# Reading a nanobody interface with PatD, change by change

The target is the heterocyst frequency control protein PatD from Oscillatoriales, possibly a single domain of it: MLTSMLPPEPHQQKYQEFHQALLRLQGAARETAPNRAALLKEASALQQFFQEQILSLSVEELPPELMPWLQSYHTETHKQLRLLAADLSFWQAARQPGTIEQRSAQVRTRLETLISYSETVLG

The starting binder is a 124-residue nanobody: QVQLVESGGGLVQAGGSLRLSCAASERTTIIQIMGWFRQAPGKEREFVAAIRLSDGRTDYADSVKGRFTISRDNNKNTISLQMNSLKPEDTAVYYCAAAHMPELSAIEEVYLHWGQGTQVTVSS

A model of the two together, with the target as the first chain:
Amino acid sequence: MLTSMLPPEPHQQKYQEFHQALLRLQGAARETAPNRAALLKEASALQQFFQEQILSLSVEELPPELMPWLQSYHTETHKQLRLLAADLSFWQAARQPGTIEQRSAQVRTRLETLISYSETVLG
Amino acid sequence: QVQLVESGGGLVQAGGSLRLSCAASERTTIIQIMGWFRQAPGKEREFVAAIRLSDGRTDYADSVKGRFTISRDNNKNTISLQMNSLKPEDTAVYYCAAAHMPELSAIEEVYLHWGQGTQVTVSS
């Protein structure tokens, strides 16, 4: 009976939308010649979505044992989104082939982290 | 997909020791926490111990503090549970579990990957 750690609708829908947007961003970042400027714009929109649509949700209805964990998810994901924006900025600015590859790997790892956090929330 | 494989279970006399091991099928940066749960016949599964792979910080259930030690190896895809001063009430199936977020937690739902379990039987 493990479906989700989230409050009932509409909360689940918002977290699902966020998760799907992360997957789309990951797919775009893995393309052969990714548009780095477009990725940065998408990441900024996703950060805004998280702040406006997820951090604003009430968590009062959660069982008390899950509240601290969900708050930790919010804090850690918000931090990772800020780091993703920095990673993308470094990738966009990179000019040397070795640096470009290093920065792209950092972006991919960051996205994997964000996606894995959302997987836990969505169960 | 991540698979977890436990080993080291068996039969031991009260007061004895056992060492359990758990290996992840693949190295992955998304696994941040690994831990152990146990389930005795007719009881709910309960938290035993967890370790954060990045820095080795640990947490233990009160019932095992001072007797059990969780540790990680240097490549961070294998953990161990050293169980000393075993009691009959430690008899259970021990499950390895893994979680993606770095927050140490005793909550089962936080752990997304589970092993098949290994039996530990402590005779009086």

The site is largely helical. The binder meets it mainly through its CDR3 loop, which lies against target residues including Leu66, Trp69, Tyr73, Tyr117 and Thr120. Numbering runs sequentially along each chain, without an antibody scheme. All structures and binding effects described here are inferred by computation, and none has been measured.

## 1. What does T29S do in CDR1?

Predicted affinity stays about the same, so the starting design stands. The binder's Thr29 only grazes the target's Thr109 and Glu112, and serine makes no lasting contact. The missing methyl group seems to matter little.

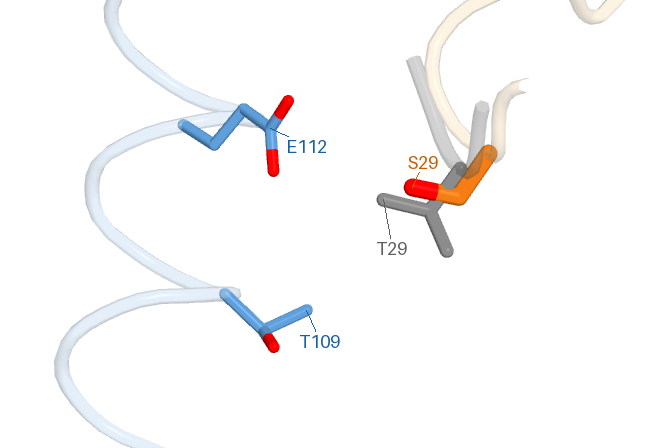
T29S near the target's Thr109 and Glu112, with the old side chain gray, the new one orange and target residues blue. Only one of the repeated predictions is pictured each time, with dashes for its possible hydrogen bonds; the discussion ignores those that don't recur across predictions.

## 2. How does I107G fare in CDR3?

It is expected to reduce affinity and is dropped. The binder's Ile107 rests against the target's Leu66, while the glycine mutant cannot be placed reliably. Losing a hydrophobic side chain and loosening the loop could both contribute.

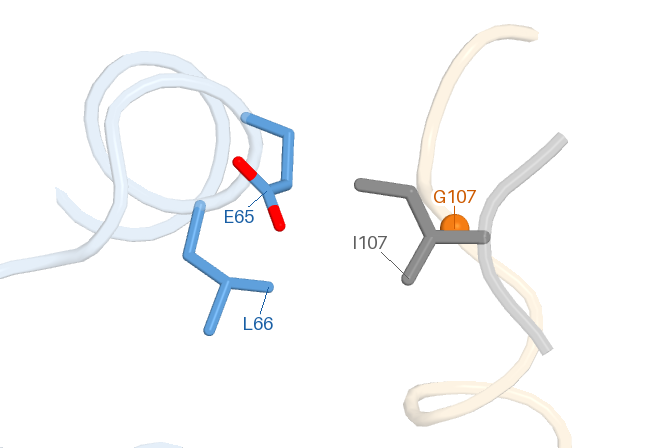
I107G laid onto the earlier pose, beside the target's Glu65 and Leu66.

## 3. What happens when P102E and E103Q come together?

Predicted affinity decreases, and neither change is kept. In CDR3, Pro102 lies against the target's Tyr117 and Glu103 brushes its Ser72. The mutant has no dependable pose. Proline's rigid ring may help shape the loop, but the two effects cannot be separated.

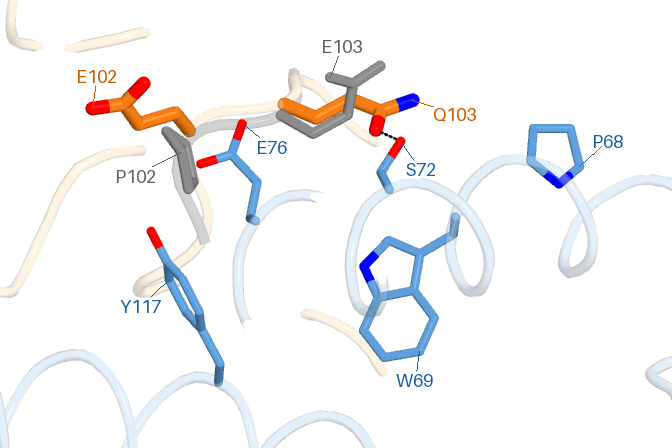
P102E and E103Q near the target's Trp69, Ser72, Glu76 and Tyr117.

## 4. What is the effect of E109I?

This CDR3 change is predicted to diminish binding and is discarded. The binder's Glu109 leans on the target's Met5, yet isoleucine leaves the pose uncertain. A hydrophobic neighbor does not guarantee that a hydrophobic replacement fits.

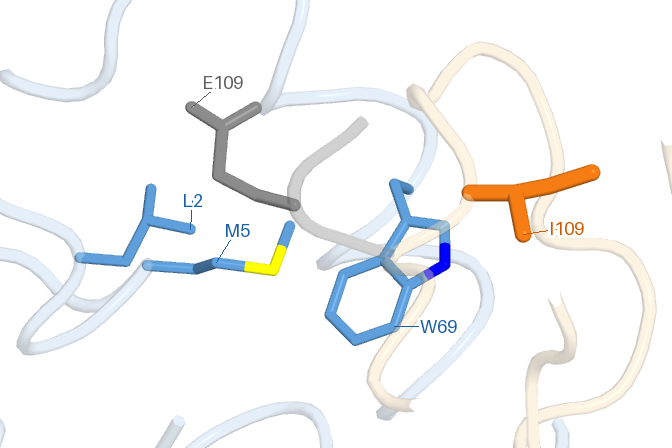
E109I laid onto the earlier pose, near the target's Leu2, Met5 and Trp69.

## 5. Where do L53W and E109D lead?

The pair is expected to enhance affinity, and this mutant becomes the best design so far. Position 53, in CDR2, has no sustained target contact as either residue. The shorter Asp109 trades the target's Met5 for Met1 and Leu2, while the binder's Glu103 now meets Trp69 and hydrogen-bonds to Ser72. Neither change can be credited alone.

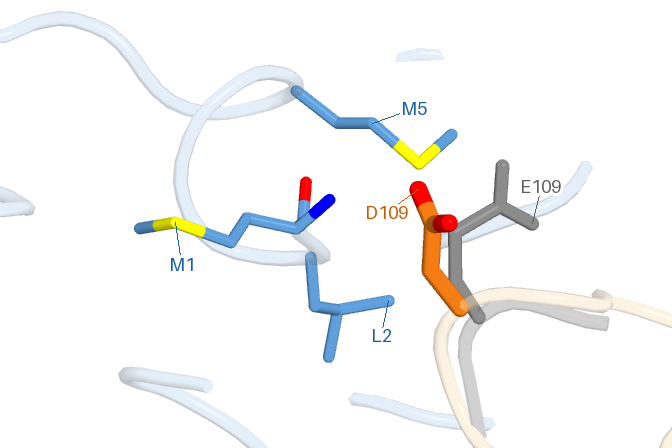
E109D beside the target's Met1, Leu2 and Met5.

## 6. What follows from D109G?

Predicted affinity falls, so Asp109 stays. Glycine gives up the target's Met1 and Leu2 and only skims Met5 and Thr120. The binder's Glu103 also loses Trp69 and Ser72, suggesting that position 109 helps arrange other parts of the loop.

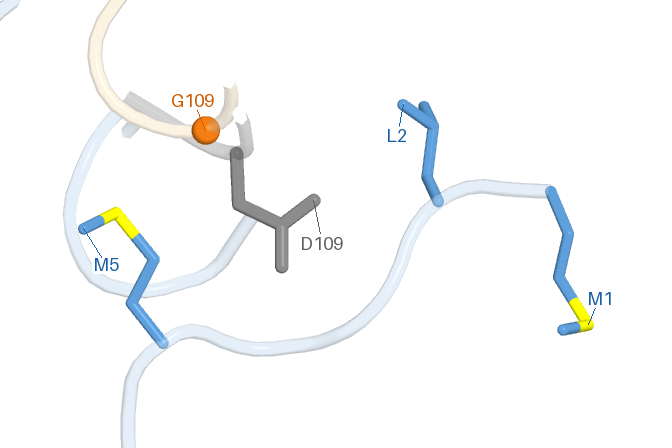
D109G beside the target's Met1, Leu2 and Met5.

## 7. How does the design respond to L112K?

The change is predicted to diminish binding sharply and is rejected. Leu112, late in CDR3, sits against the target's Glu119 and Thr120. Lysine might seem a natural partner for glutamate, but no reliable pose emerges. Leucine probably supplies nonpolar packing that a charged side chain cannot match.

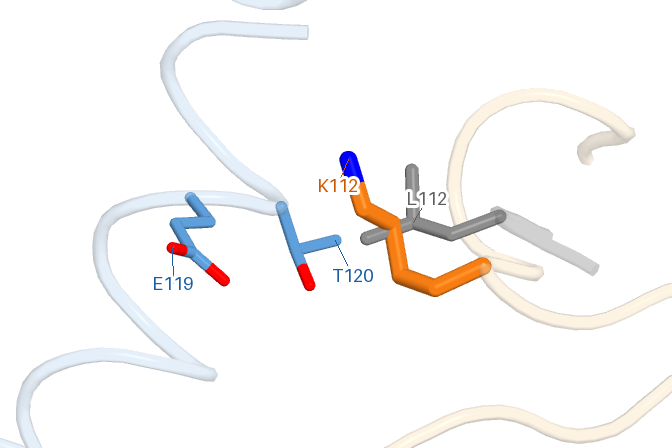
L112K beside the target's Glu119 and Thr120.

## 8. What do I107L and L112A do as a pair?

They are expected to reduce affinity, and both are set aside. Leu107 touches the target's Glu65 and Leu66, as isoleucine does in the best design so far, but Ala112 lets go of Glu119 and Thr120. Despite new contacts elsewhere, the binder's Ile30 and His100 lose their packing and hydrogen bond, respectively, with Ser116, and Pro102 leaves Tyr117. Alanine is the likelier cause, though it is not tested alone.

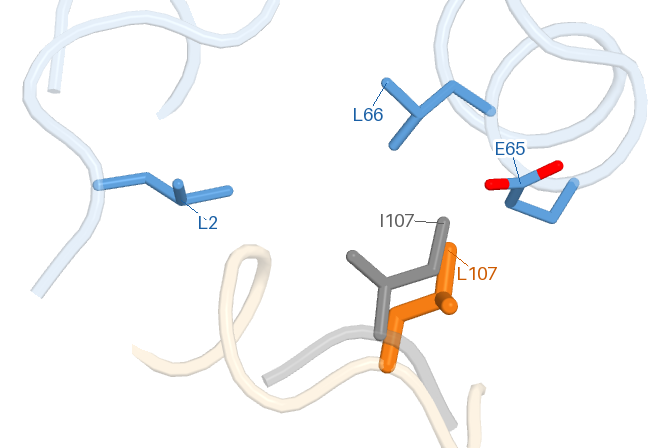
I107L near the target's Leu2, Glu65 and Leu66.

## 9. What comes of A99Q?

Predicted affinity increases, and Gln99 is carried forward. Alanine at this early CDR3 position has no regular contact, whereas the longer, polar glutamine hydrogen-bonds to the target's Trp69. That bond apparently outweighs two losses at the target's Ser116: contact with the binder's Ile30 and a backbone hydrogen bond with its His100.

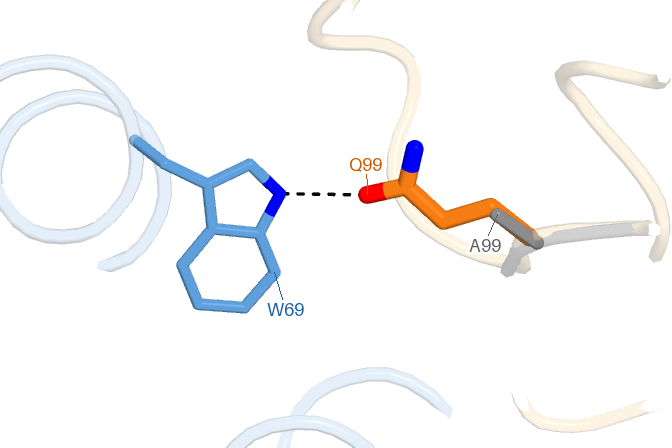
A99Q beside the target's Trp69.

## 10. How does I107M compare?

It is predicted to boost binding and joins the best design so far. Met107 keeps isoleucine's contacts with the target's Glu65 and Leu66 and adds Trp69. Its flexible, unbranched chain probably reaches the aromatic ring more easily.

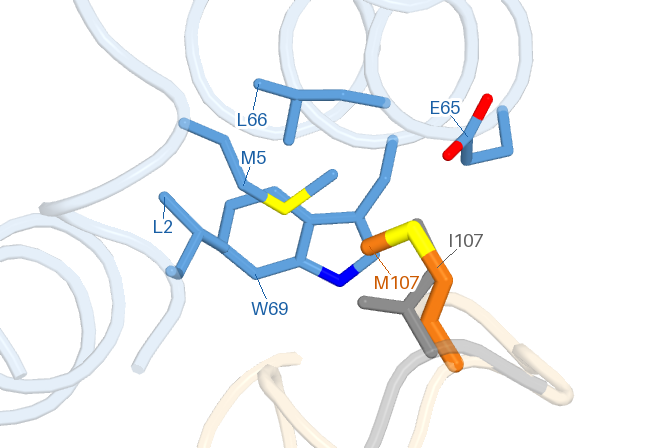
I107M among the target's Leu2, Met5, Glu65, Leu66 and Trp69.

## 11. What does V110L bring?

Predicted affinity decreases steeply, so valine remains. Val110, in CDR3, touches both Leu2 and Trp69 of the target, while leucine keeps only Trp69. The binder's Asp109 picks up Met5, but its Glu103 loses the hydrogen bond to Ser72. The larger side chain may push the loop out of position.

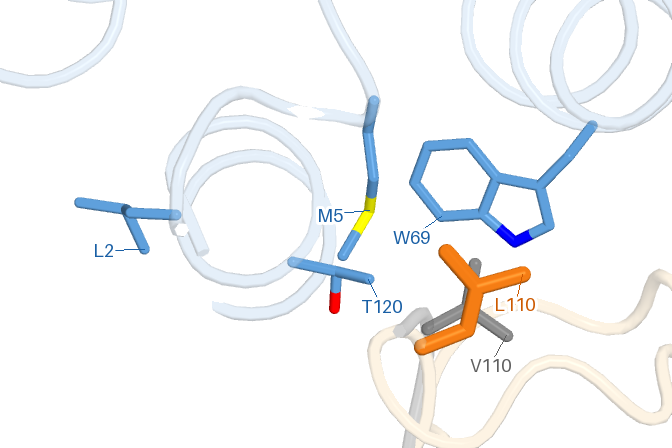
V110L near the target's Leu2, Met5, Trp69 and Thr120.

## 12. How does M101L play out?

It is expected to reduce affinity greatly and is not kept. Met101, in CDR3, spans the target's Trp69, Ser72, Tyr73, Glu76 and Tyr117, and leucine no longer reaches Glu76. Hydrogen bonds from the binder's Glu103 to Ser72 and from its Asp109 to the Met1 backbone also disappear. Methionine's length and flexibility seem to suit this aromatic cluster.

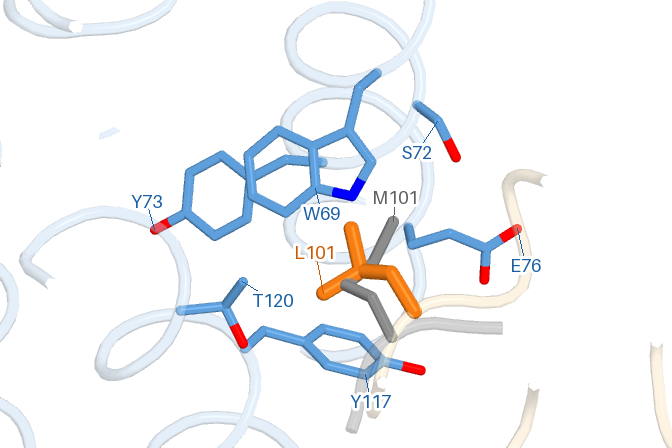
M101L among the target's Trp69, Ser72, Tyr73, Glu76 and Tyr117.

## 13. What happens with L112R?

Predicted affinity drops, and Leu112 is retained. Arginine forms a salt bridge with the target's Glu76 in place of leucine's contacts with Glu119 and Thr120. The pose shifts, and the binder's Asp109 loses Met1 and Leu2. An attractive charge pair evidently need not repay the contacts it displaces.

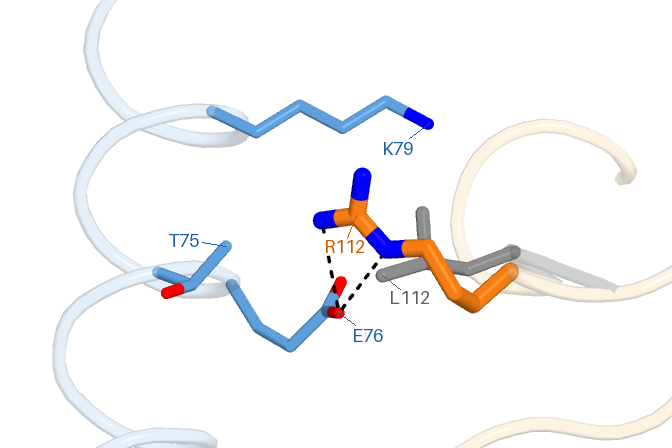
L112R near the target's Thr75, Glu76 and Lys79, with the old binder laid onto the new pose.

## 14. What is the result of S105V?

This CDR3 mutant is predicted to diminish binding strongly and is abandoned. Valine presses against the target's Trp69, which Ser105 only grazes. However, the binder's Pro102 loses Tyr117 and its Asp109 loses Met1, hydrogen bond included. The branched side chain may distort the loop.

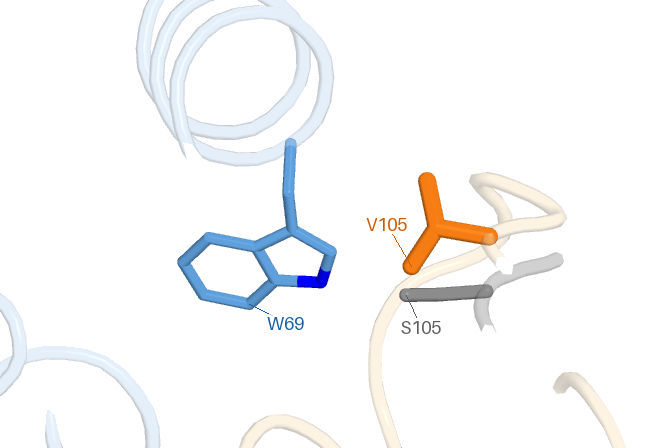
S105V beside the target's Trp69.

## 15. How do M101W and V110Q fare together?

Predicted affinity decreases greatly, and both changes are dropped. The binder's Met101 and Val110 both contact the target's Trp69, and the mutant cannot be positioned with confidence. Tryptophan's bulk or glutamine's polarity could be responsible, or both.

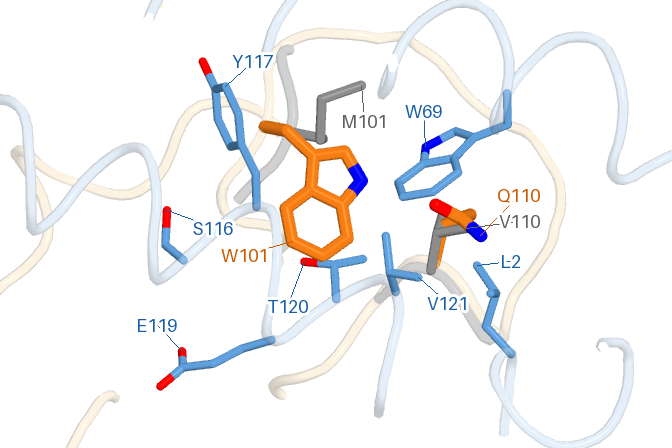
M101W and V110Q laid onto the earlier pose, near the target's Leu2, Trp69, Tyr117 and Thr120.

## 16. What difference does V110I make?

It is expected to reduce affinity sharply, so Val110 stays. Isoleucine touches the target's Leu2 and Trp69 just as valine does, so the contacts do not explain the loss. Together with V110L, the result suggests little room for an extra carbon.

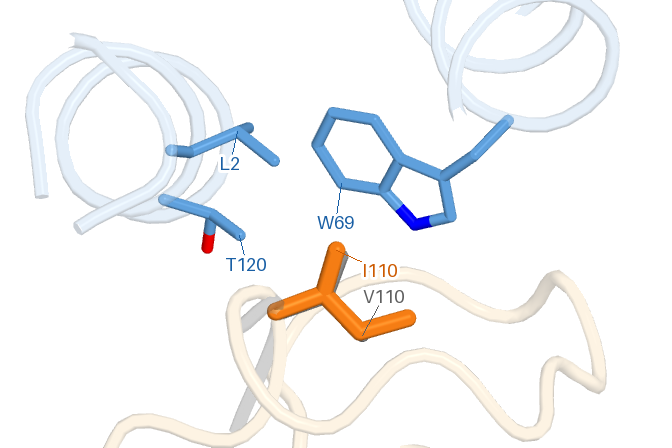
V110I near the target's Leu2, Trp69 and Thr120.

## 17. Where does D109Y leave the design?

Predicted affinity falls a long way, and the change is discarded. The binder's Asp109 lies against the target's Met1 and Leu2 and hydrogen-bonds to the Met1 backbone. Tyrosine yields no trustworthy pose, perhaps because a large, uncharged ring cannot fill the carboxylate's role.

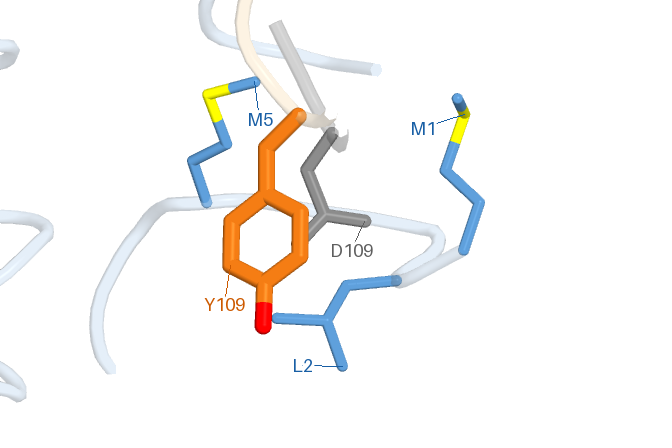
D109Y near the target's Met1, Leu2 and Met5.

## 18. What about D109E?

Predicted affinity is essentially unchanged, and Asp109 is kept. Glutamate lacks the backbone hydrogen bond but touches the target's Met1, Leu2 and Met5. Either acid seems to serve, which cautions against crediting the gain of mutant 5 to E109D alone.

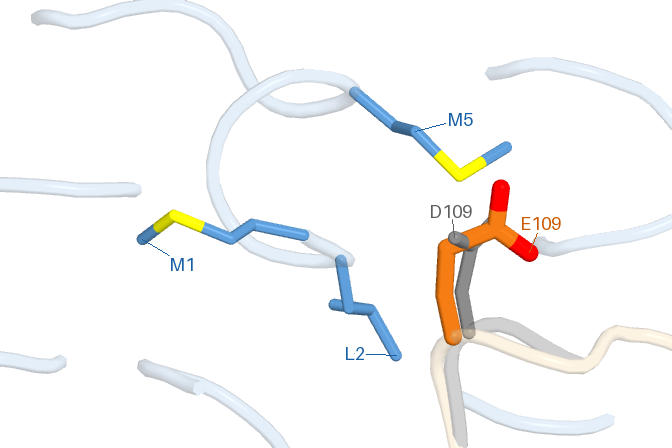
D109E beside the target's Met1, Leu2 and Met5.

## What this target wants from a binder

The best design overall is mutant 10, which carries L53W, A99Q, I107M and E109D: QVQLVESGGGLVQAGGSLRLSCAASERTTIIQIMGWFRQAPGKEREFVAAIRWSDGRTDYADSVKGRFTISRDNNKNTISLQMNSLKPEDTAVYYCAAQHMPELSAMEDVYLHWGQGTQVTVSS

Its predicted affinity is far higher than that of the starting design, although the modelled interface is only moderately confident.

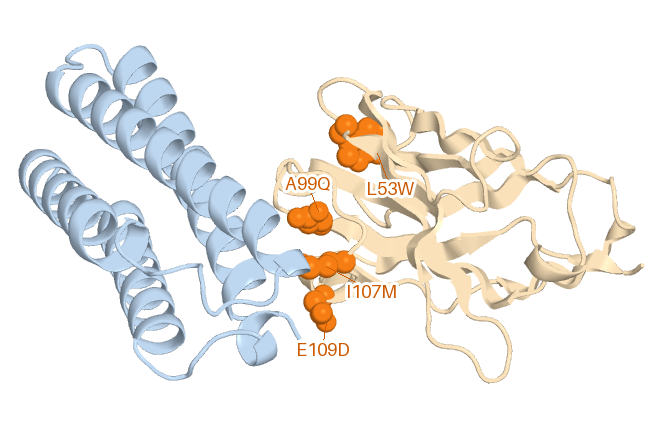
The final complex, with the target pale blue, the binder pale orange and side chains that differ from the start as orange spheres.

The predictions favor a CDR3 gathered around the target's Trp69. On the binder, that means glutamine at 99 to hydrogen-bond with it, flexible methionine at 101 to reach across to Tyr73 and Tyr117, and methionine at 107 to link it with Glu65 and Leu66. Position 110 favors compact valine against the target's Leu2 and Trp69.

Around this core, the predictions favor an acid at binder position 109, beside the target's N-terminus, and leucine at 112, against its Glu119 and Thr120. The binder's Pro102 and Glu103, which meet the target's Tyr117 and Ser72, are best kept, though they are tested only together.

The predictions disfavor glycine at binder positions 107 and 109, isoleucine or tyrosine at 109, leucine at 101, valine at 105, larger side chains at 110 and positive charge at 112. A new contact is worth judging by what happens to the rest of the loop.